# A minibinder for the phage regulatory protein CII

The target was phage regulatory protein CII, from Pseudomonadota.

Target sequence: MDTIRTSYQQMCRAMPGGWATMAASLGMTLDALENRVYERRGQEITVHQARQMQANSGTTLFAEAIAADAGGVFVPIPTGQDQGVEEIMAVYMQLVDEVGRLSREWTESTADGVLDGREIARLEQLRLNICSQVTRMLQLSLQVFTTQQEPKP

Starting binder: DKDEKEKIKEALIASLKQVVEKLKSLLYSEELKNSFENSGDEEFRKLYEFIIKMTIKIIQGLESILKSMQ

Structure prediction before any mutation:
């Protein structure tokens, strides 16, 4: 089962009221939803339906799955909650923490000069976290640039 | 599996190098620098100074880790 199809199931489970409520929200029966999620008889979830499932479930699971399928990571853009220095400071402080953890894990993992599979998995998770936070940092910086320095039409 | 572990390590190194290059591109962005310096807003100037300072620290930490990995 691929990442994208798995995200449909996850959105149905995350939906308040579960699969039945998700089906009703899409204007279809539970059976029709199941046929599309499991791709029975050539049926499938359309992109419009997947976007609606994401919105109705209150998650970003579809976007996350698409990004992962393309070999990337999904990073939400902050909206309306924290603006300015404190939000960016929080992202940078988290980055500093993740880099520090990476340094510590690498030092401990290379004491004998060989990385085992568990050590590699922890280092890879830290790498993914760092990549995600760097992307978020860059987007927040560009957001500030675009908002404050847009040329006048 | 031994070849797989080495390939995973090489991919990790390559990914961290790409992160460092993205962070450096932020430091060298004349567009961003001019935008903050010309805004006149004290809060944006503080933000720019924070971004530069912390980006440098993160780059230094990552480059140290990369050096130890290679």
């Amino acid at each position: 089962m691929d990442t994208i199809r798995t995200s449909y199931q996850q959105m149905c489970r995350a939906m308040p009221g579960g699969w039945a409520t998700m089906a009703a929200s899409l204007g279809m029966t539970l059976d029709a939803l199941e046929n599309r999620v499991y791709e029975r008889r050539g049926q499938e979830i359309t992109v419009h339906q997947a976007r609606q499932m994401q919105a109705n479930s209150g998650t970003t699971l579809f976007a996350e799955a698409i990004a992962a399928d393309a070999g990337g990571v999904f990073v939400p853009i902050p909206t309306g909650q924290d603006q300015g220095v404190e939000e960016i400071m929080a992202v940078y402080m988290q980055l500093v923490d993740e880099v520090g953890r990476l340094s510590r894990e690498w030092t401990e993992s290379t004491a004998d000069g060989v990385l085992d599979g568990r050590e590699i998995a922890r280092l890879e998770q830290l790498r993914l976290n760092i990549c995600s936070q760097v992307t978020r940092m860059l987007q927040l910086s560009l957001q500030v640039f675009t908002t404050q320095q847009e040329p006048k039409p | 599996d031994k070849d797989e572990k080495e390939k995973i390590k090489e991919a990790l190194i390559a990914s961290l190098k790409q992160v460092v290059e993205k962070l450096k591109s932020l430091l060298y962005s004349e567009e961003l620098k001019n935008s903050f310096e010309n805004s006149g807003d004290e809060e944006f100037r503080k933000l720019y100074e924070f971004i530069i300072k912390m980006t440098i620290k993160i780059i230094q930490g990552l480059e140290s880790i990369l050096k130890s990995m290679q």

Every structure and binding outcome here came from prediction, and none from measurement.

## Along the binder's helices

We began with valine 19 to glutamate in the binder's helix 1 and isoleucine 65 to histidine in helix 3. Carrying these, the binder formed a predicted interaction that roughly matched the starting one. Neither version settled reliably on the target, so the start remained the working design.

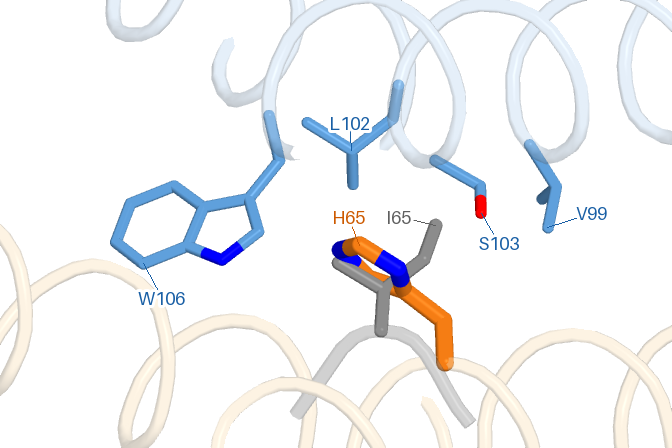
Isoleucine 65 to histidine beside target Val99, Leu102, Ser103 and Trp106, with the old side chain gray, the new one orange and target residues blue. Throughout, dashed lines are the polar contacts of just the one model drawn; the discussion ignores those that don't recur across predictions.

Phenylalanine 50 to tyrosine and isoleucine 51 to arginine, both in helix 3, were predicted to be detrimental to binding. The pair made a greasy stretch more polar, but without a dependable pose, contacts could not explain the loss.

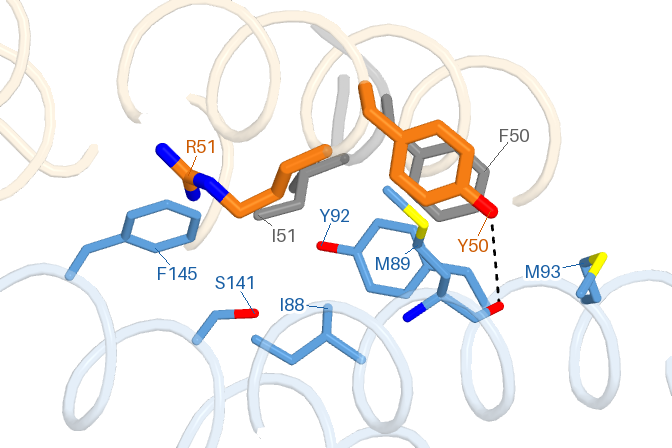
Phenylalanine 50 to tyrosine and isoleucine 51 to arginine, with target Met89, Tyr92 and Phe145.

With methionine 54 to proline and leucine 62 to proline, the modelled complex seemed more loosely bound. Its placement stayed uncertain. Proline cannot donate a backbone hydrogen bond, so these changes may have disrupted helix 3.

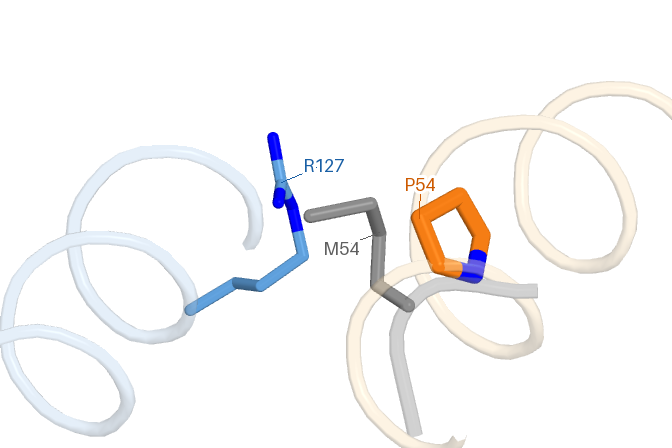
Methionine 54 to proline near target Arg127, with the old binder laid onto the new pose.

Carrying leucine 47 to tyrosine and serine 68 to isoleucine, toward opposite ends of helix 3, the binder formed a weaker predicted interaction. Both side chains grew, but there were no trustworthy contacts to interpret.

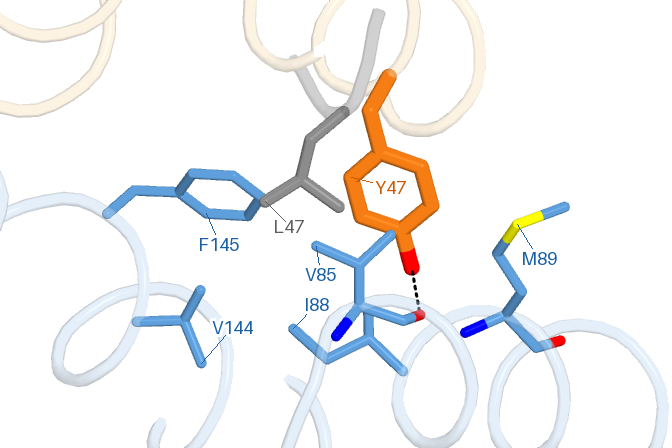
Leucine 47 to tyrosine, with target Val85, Ile88, Met89 and Phe145.

Serine 35 to aspartate in helix 2, with phenylalanine 50 to tryptophan, was predicted to be neutral for binding. The added charge and larger ring left the pose unresolved, and we kept the starting sequence.

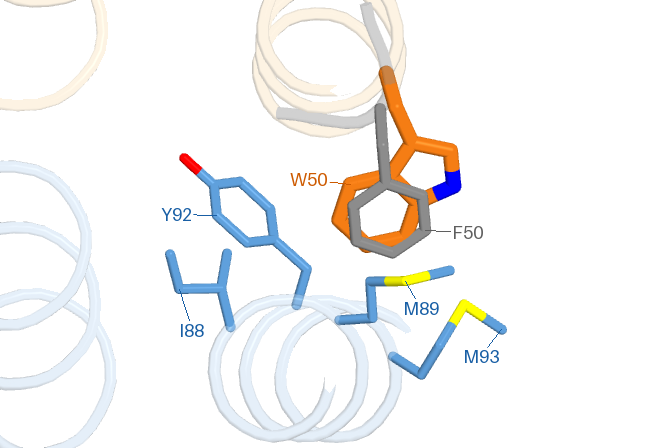
Phenylalanine 50 to tryptophan, with target Ile88, Met89, Tyr92 and Met93.

## The middle of helix 3

With isoleucine 8 to methionine in helix 1 and isoleucine 51 to methionine, the modelled complex seemed more tightly bound. Now a credible pose emerged. The binder's Met8 rested on target Ile120, while Met51 lay against target Tyr92, Ser141 and Phe145. Flexible, unbranched methionine may have fitted these surfaces better, though neither change was tried alone. This became the working design.

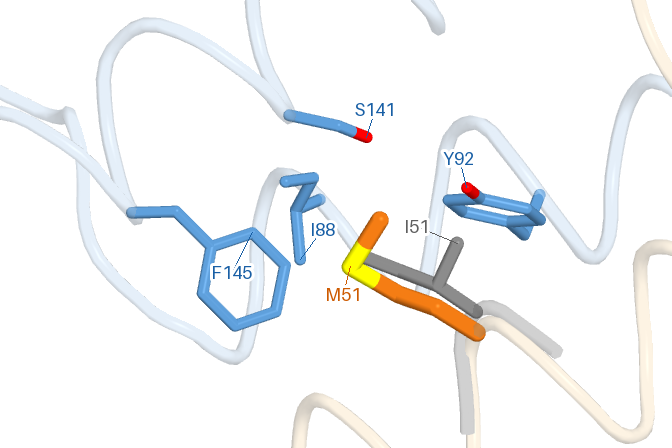
Isoleucine 51 to methionine, with target Ile88, Tyr92, Ser141 and Phe145.

Carrying threonine 55 to asparagine, the binder formed a far stronger predicted interaction than the working design. Threonine had only grazed the target's Tyr92, whereas asparagine both packed against it and hydrogen-bonded to it. The amide's longer reach probably helped fix the helix in place.

Contacts shifted elsewhere too. Binder Lys22, Leu23 and Ser35 picked up target Val134, Met137 and Phe145, respectively. Binder Leu32 lost target Leu142, and binder Phe44 and Leu47 lost Phe145. We carried Asn55 forward.

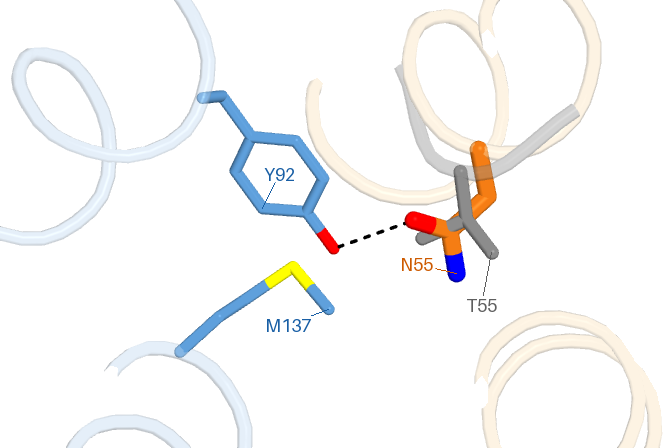
Threonine 55 to asparagine, with target Tyr92 and Met137.

## Helix 2 and the start of helix 3

Glutamate 43 to lysine was predicted to be neutral for binding. Glutamate had leaned on target Val85, and lysine instead formed a salt bridge with target Asp82. Binder Phe44 gained target Gln81, while binder Leu23 lost target Met137. Perhaps water competed for a charge pair at the rim, leaving little benefit. We kept glutamate.

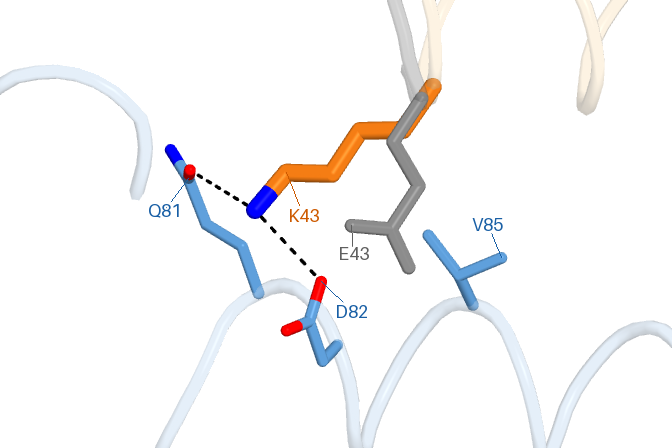
Glutamate 43 to lysine, with target Gln81, Asp82 and Val85.

With serine 35 to arginine, the modelled complex seemed more loosely bound. Like serine, arginine touched target Phe145, and it added a hydrogen bond to that residue's backbone. Binder Met51 also regained Phe145. These extra contacts did not explain the decline, and serine stayed.

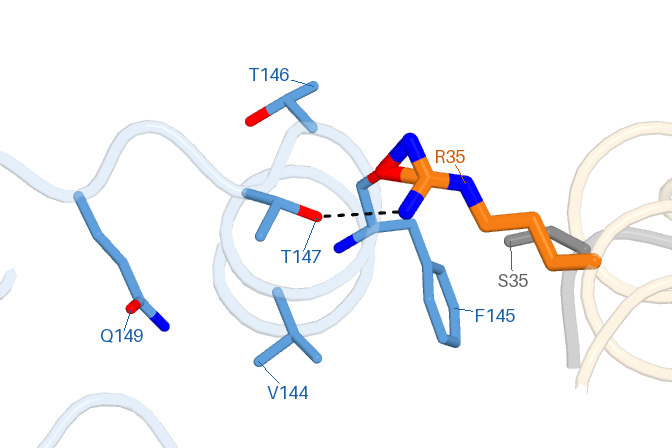
Serine 35 to arginine, with target Val144, Phe145, Thr146 and Gln149.

## Across both halves of the interface

Carrying leucine 12 to tyrosine and phenylalanine 50 to lysine, the binder formed a far weaker predicted interaction. Leu12 had sat against target Trp106 and Arg127, and Phe50 against target Met89 and Tyr92. Afterward, no reliable pose remained. Crowding at 12 or a charge on the greasy patch at 50 could have been responsible, and we dropped both.

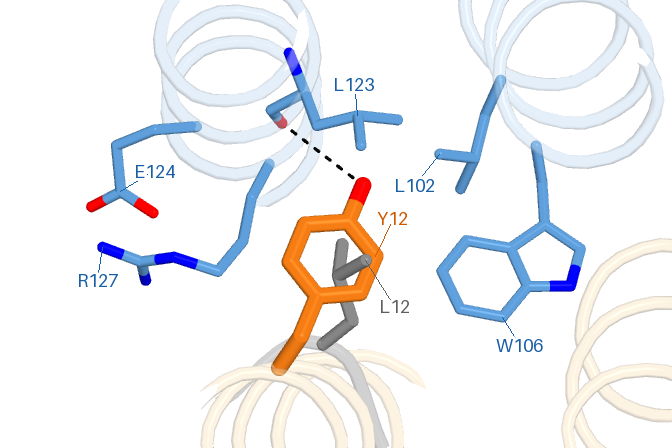
Leucine 12 to tyrosine, with target Leu102, Trp106 and Arg127.

Alanine 11 to threonine in helix 1, with leucine 32 to isoleucine in helix 2, was predicted to be beneficial for binding. Position 11 still touched target Arg127, and position 32 still touched target Phe145. With the partners unchanged, the contacts gave no clear reason. Both changes joined the working design.

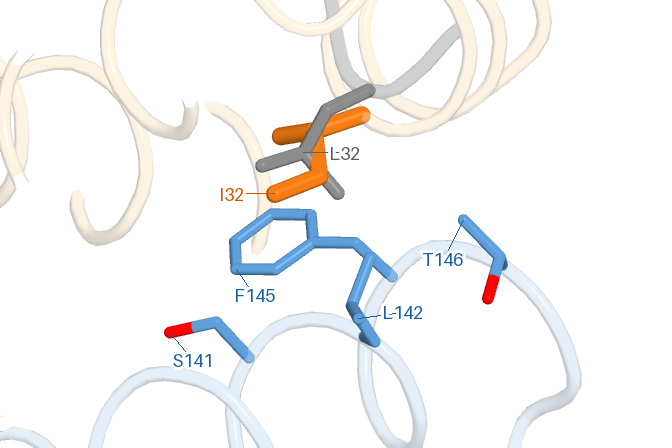
Leucine 32 to isoleucine, with target Ser141, Leu142, Phe145 and Thr146.

With leucine 12 to arginine and phenylalanine 44 to tryptophan, the modelled complex seemed far more loosely bound. Leu12 had nestled among target Leu102, Trp106 and Arg127, while Phe44 had met target Val144 and Gln148. The pose again became unreliable. As with tyrosine, position 12 may have rejected a larger, more polar side chain, although the tryptophan could also have contributed.

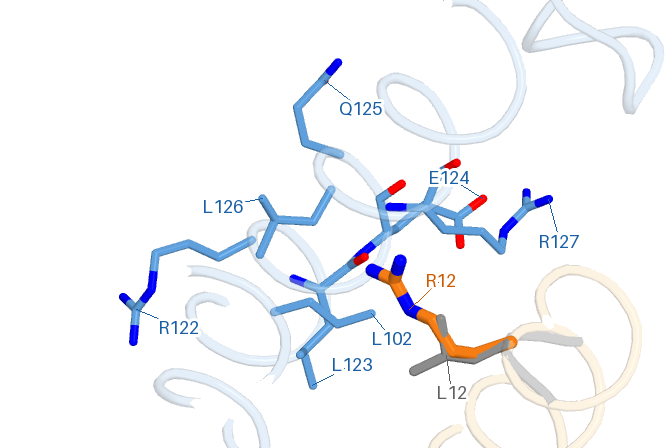
Leucine 12 to arginine near target Leu102, Glu124 and Arg127, with the variant laid onto the earlier design's pose.

Carrying glutamate 31 to arginine in helix 2 and leucine 47 to valine, the binder formed a weaker predicted interaction. Position 31 merely brushed the target, at Phe145 before and Thr146 after. Valine kept leucine's contact with target Val85 but traded Ile88 for Phe145. Binder Met51 also lost Ile88, and binder Leu26 lost target Met137. The shorter side chain may have left this patch underfilled.

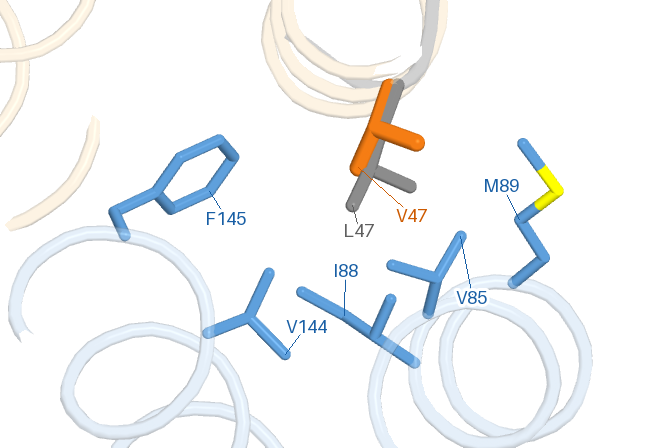
Leucine 47 to valine, with target Val85, Ile88 and Phe145.

Valine 20 to isoleucine in helix 1, with leucine 47 to phenylalanine, was predicted to be detrimental to binding. Neither residue at 20 touched the target consistently. Phe47 kept target Val85 and Ile88 and added Met89 and Phe145, while binder Phe44 and Lys57 gained target Phe145 and Val96, respectively. The broader contact did not account for the loss. Leu47 remained in the working design.

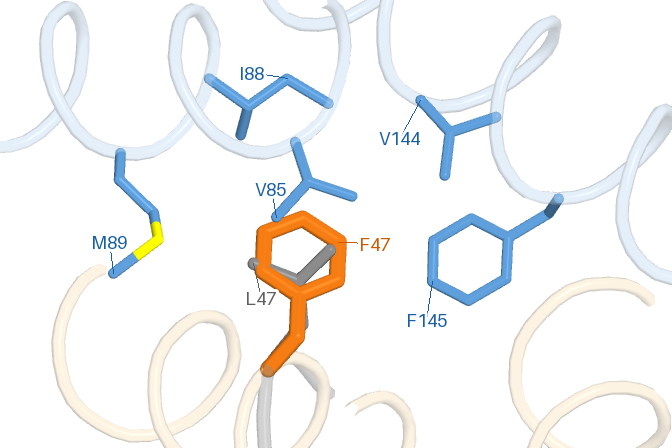
Leucine 47 to phenylalanine, with target Val85, Ile88, Met89 and Phe145.

## Along helix 1

With lysine 5 to leucine and phenylalanine 44 to leucine, the modelled complex seemed more tightly bound. Lys5 had touched target Leu115 and hydrogen-bonded to its backbone. Leucine gave up that bond but spread across target Thr110 and the loop residues Gly113, Val114 and Leu115. In helix 3, Leu44 kept target Gln148 and exchanged Val144 for Phe145.

Binder Met8 moved from target Ile120 to Leu115, binder Phe36 gained target Phe145, and binder Leu12 lost target Leu102. Better nonpolar packing at either end might explain the gain. We kept both changes.

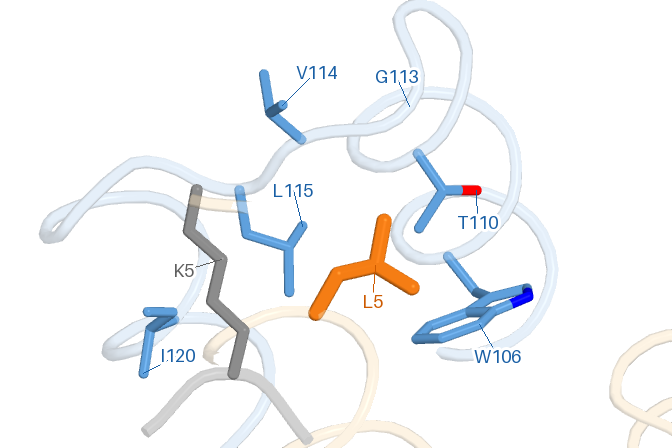
Lysine 5 to leucine, with target Thr110, Gly113, Val114 and Leu115.

Carrying valine 19 to tryptophan and methionine 69 to leucine, the binder formed a predicted interaction that about matched the working design's. Trp19 retained valine's target partners Ile130, Cys131 and Val134 and reached Arg127. Leu69, like methionine, lay on target Trp106. Binder Leu23 gained target Met137, while binder Leu16 lost target Leu102. These shifts may have offset each other, and neither change was kept.

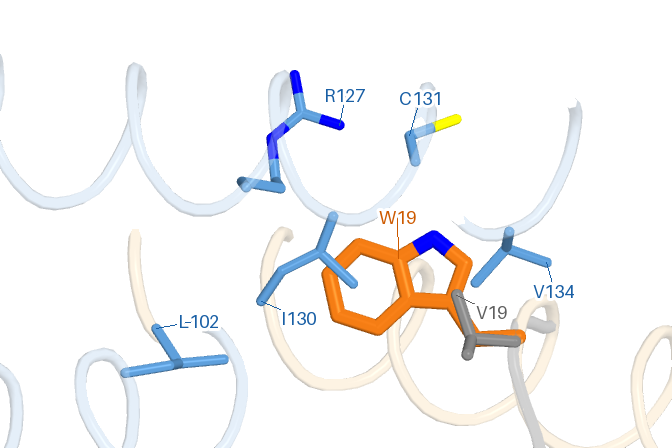
Valine 19 to tryptophan, with target Arg127, Ile130, Cys131 and Val134.

## The whole interface

The best design carried Leu5, Met8, Thr11, Ile32, Leu44, Met51 and Asn55. It was predicted to bind far better than the start, with a confidently modelled interface.

Final binder: DKDELEKMKETLIASLKQVVEKLKSLLYSEEIKNSFENSGDEELRKLYEFMIKMNIKIIQGLESILKSMQ

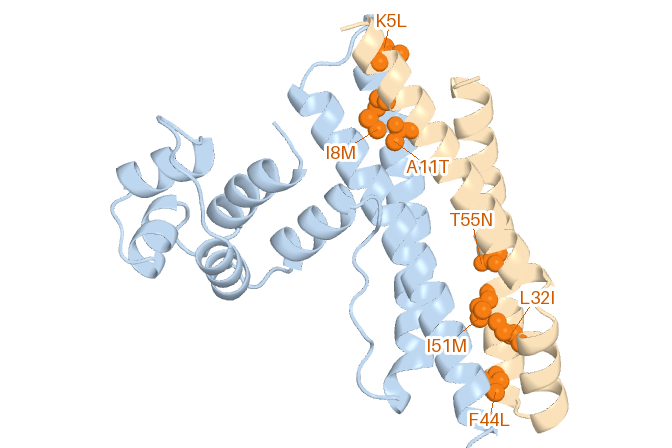
The final complex, with the target pale blue, the binder pale orange and side chains that differ from the start as orange spheres.

The predictions favored a long, mostly nonpolar binding face with a well-placed polar anchor. That anchor was the binder's Asn55, hydrogen-bonded to target Tyr92, and it was the only change to bring a gain on its own. Binder Phe50, Met51, Met54 and Ile58 surrounded the same tyrosine. Target Phe145 gathered mainly hydrophobic binder residues, namely Ile32, Phe36, Leu44, Leu47 and Met51, along with the small Ser35.

On helix 1, the models favored medium-sized nonpolar side chains: Leu5 and Met8 at the target's Leu115 loop, Leu12 between target Trp106 and Arg127, and Val19 by target Ile130 and Val134. Binder Thr11 and Ser15 offered small polar side chains to Arg127.

The predictions argued against arginine at binder position 35. Less certainly, because the changes came in pairs, they disfavored large polar residues at 12, positive charge at 50 or 51, valine or aromatic rings at 47, and prolines within helix 3. An extra salt bridge or a broader contact did not by itself improve predicted binding.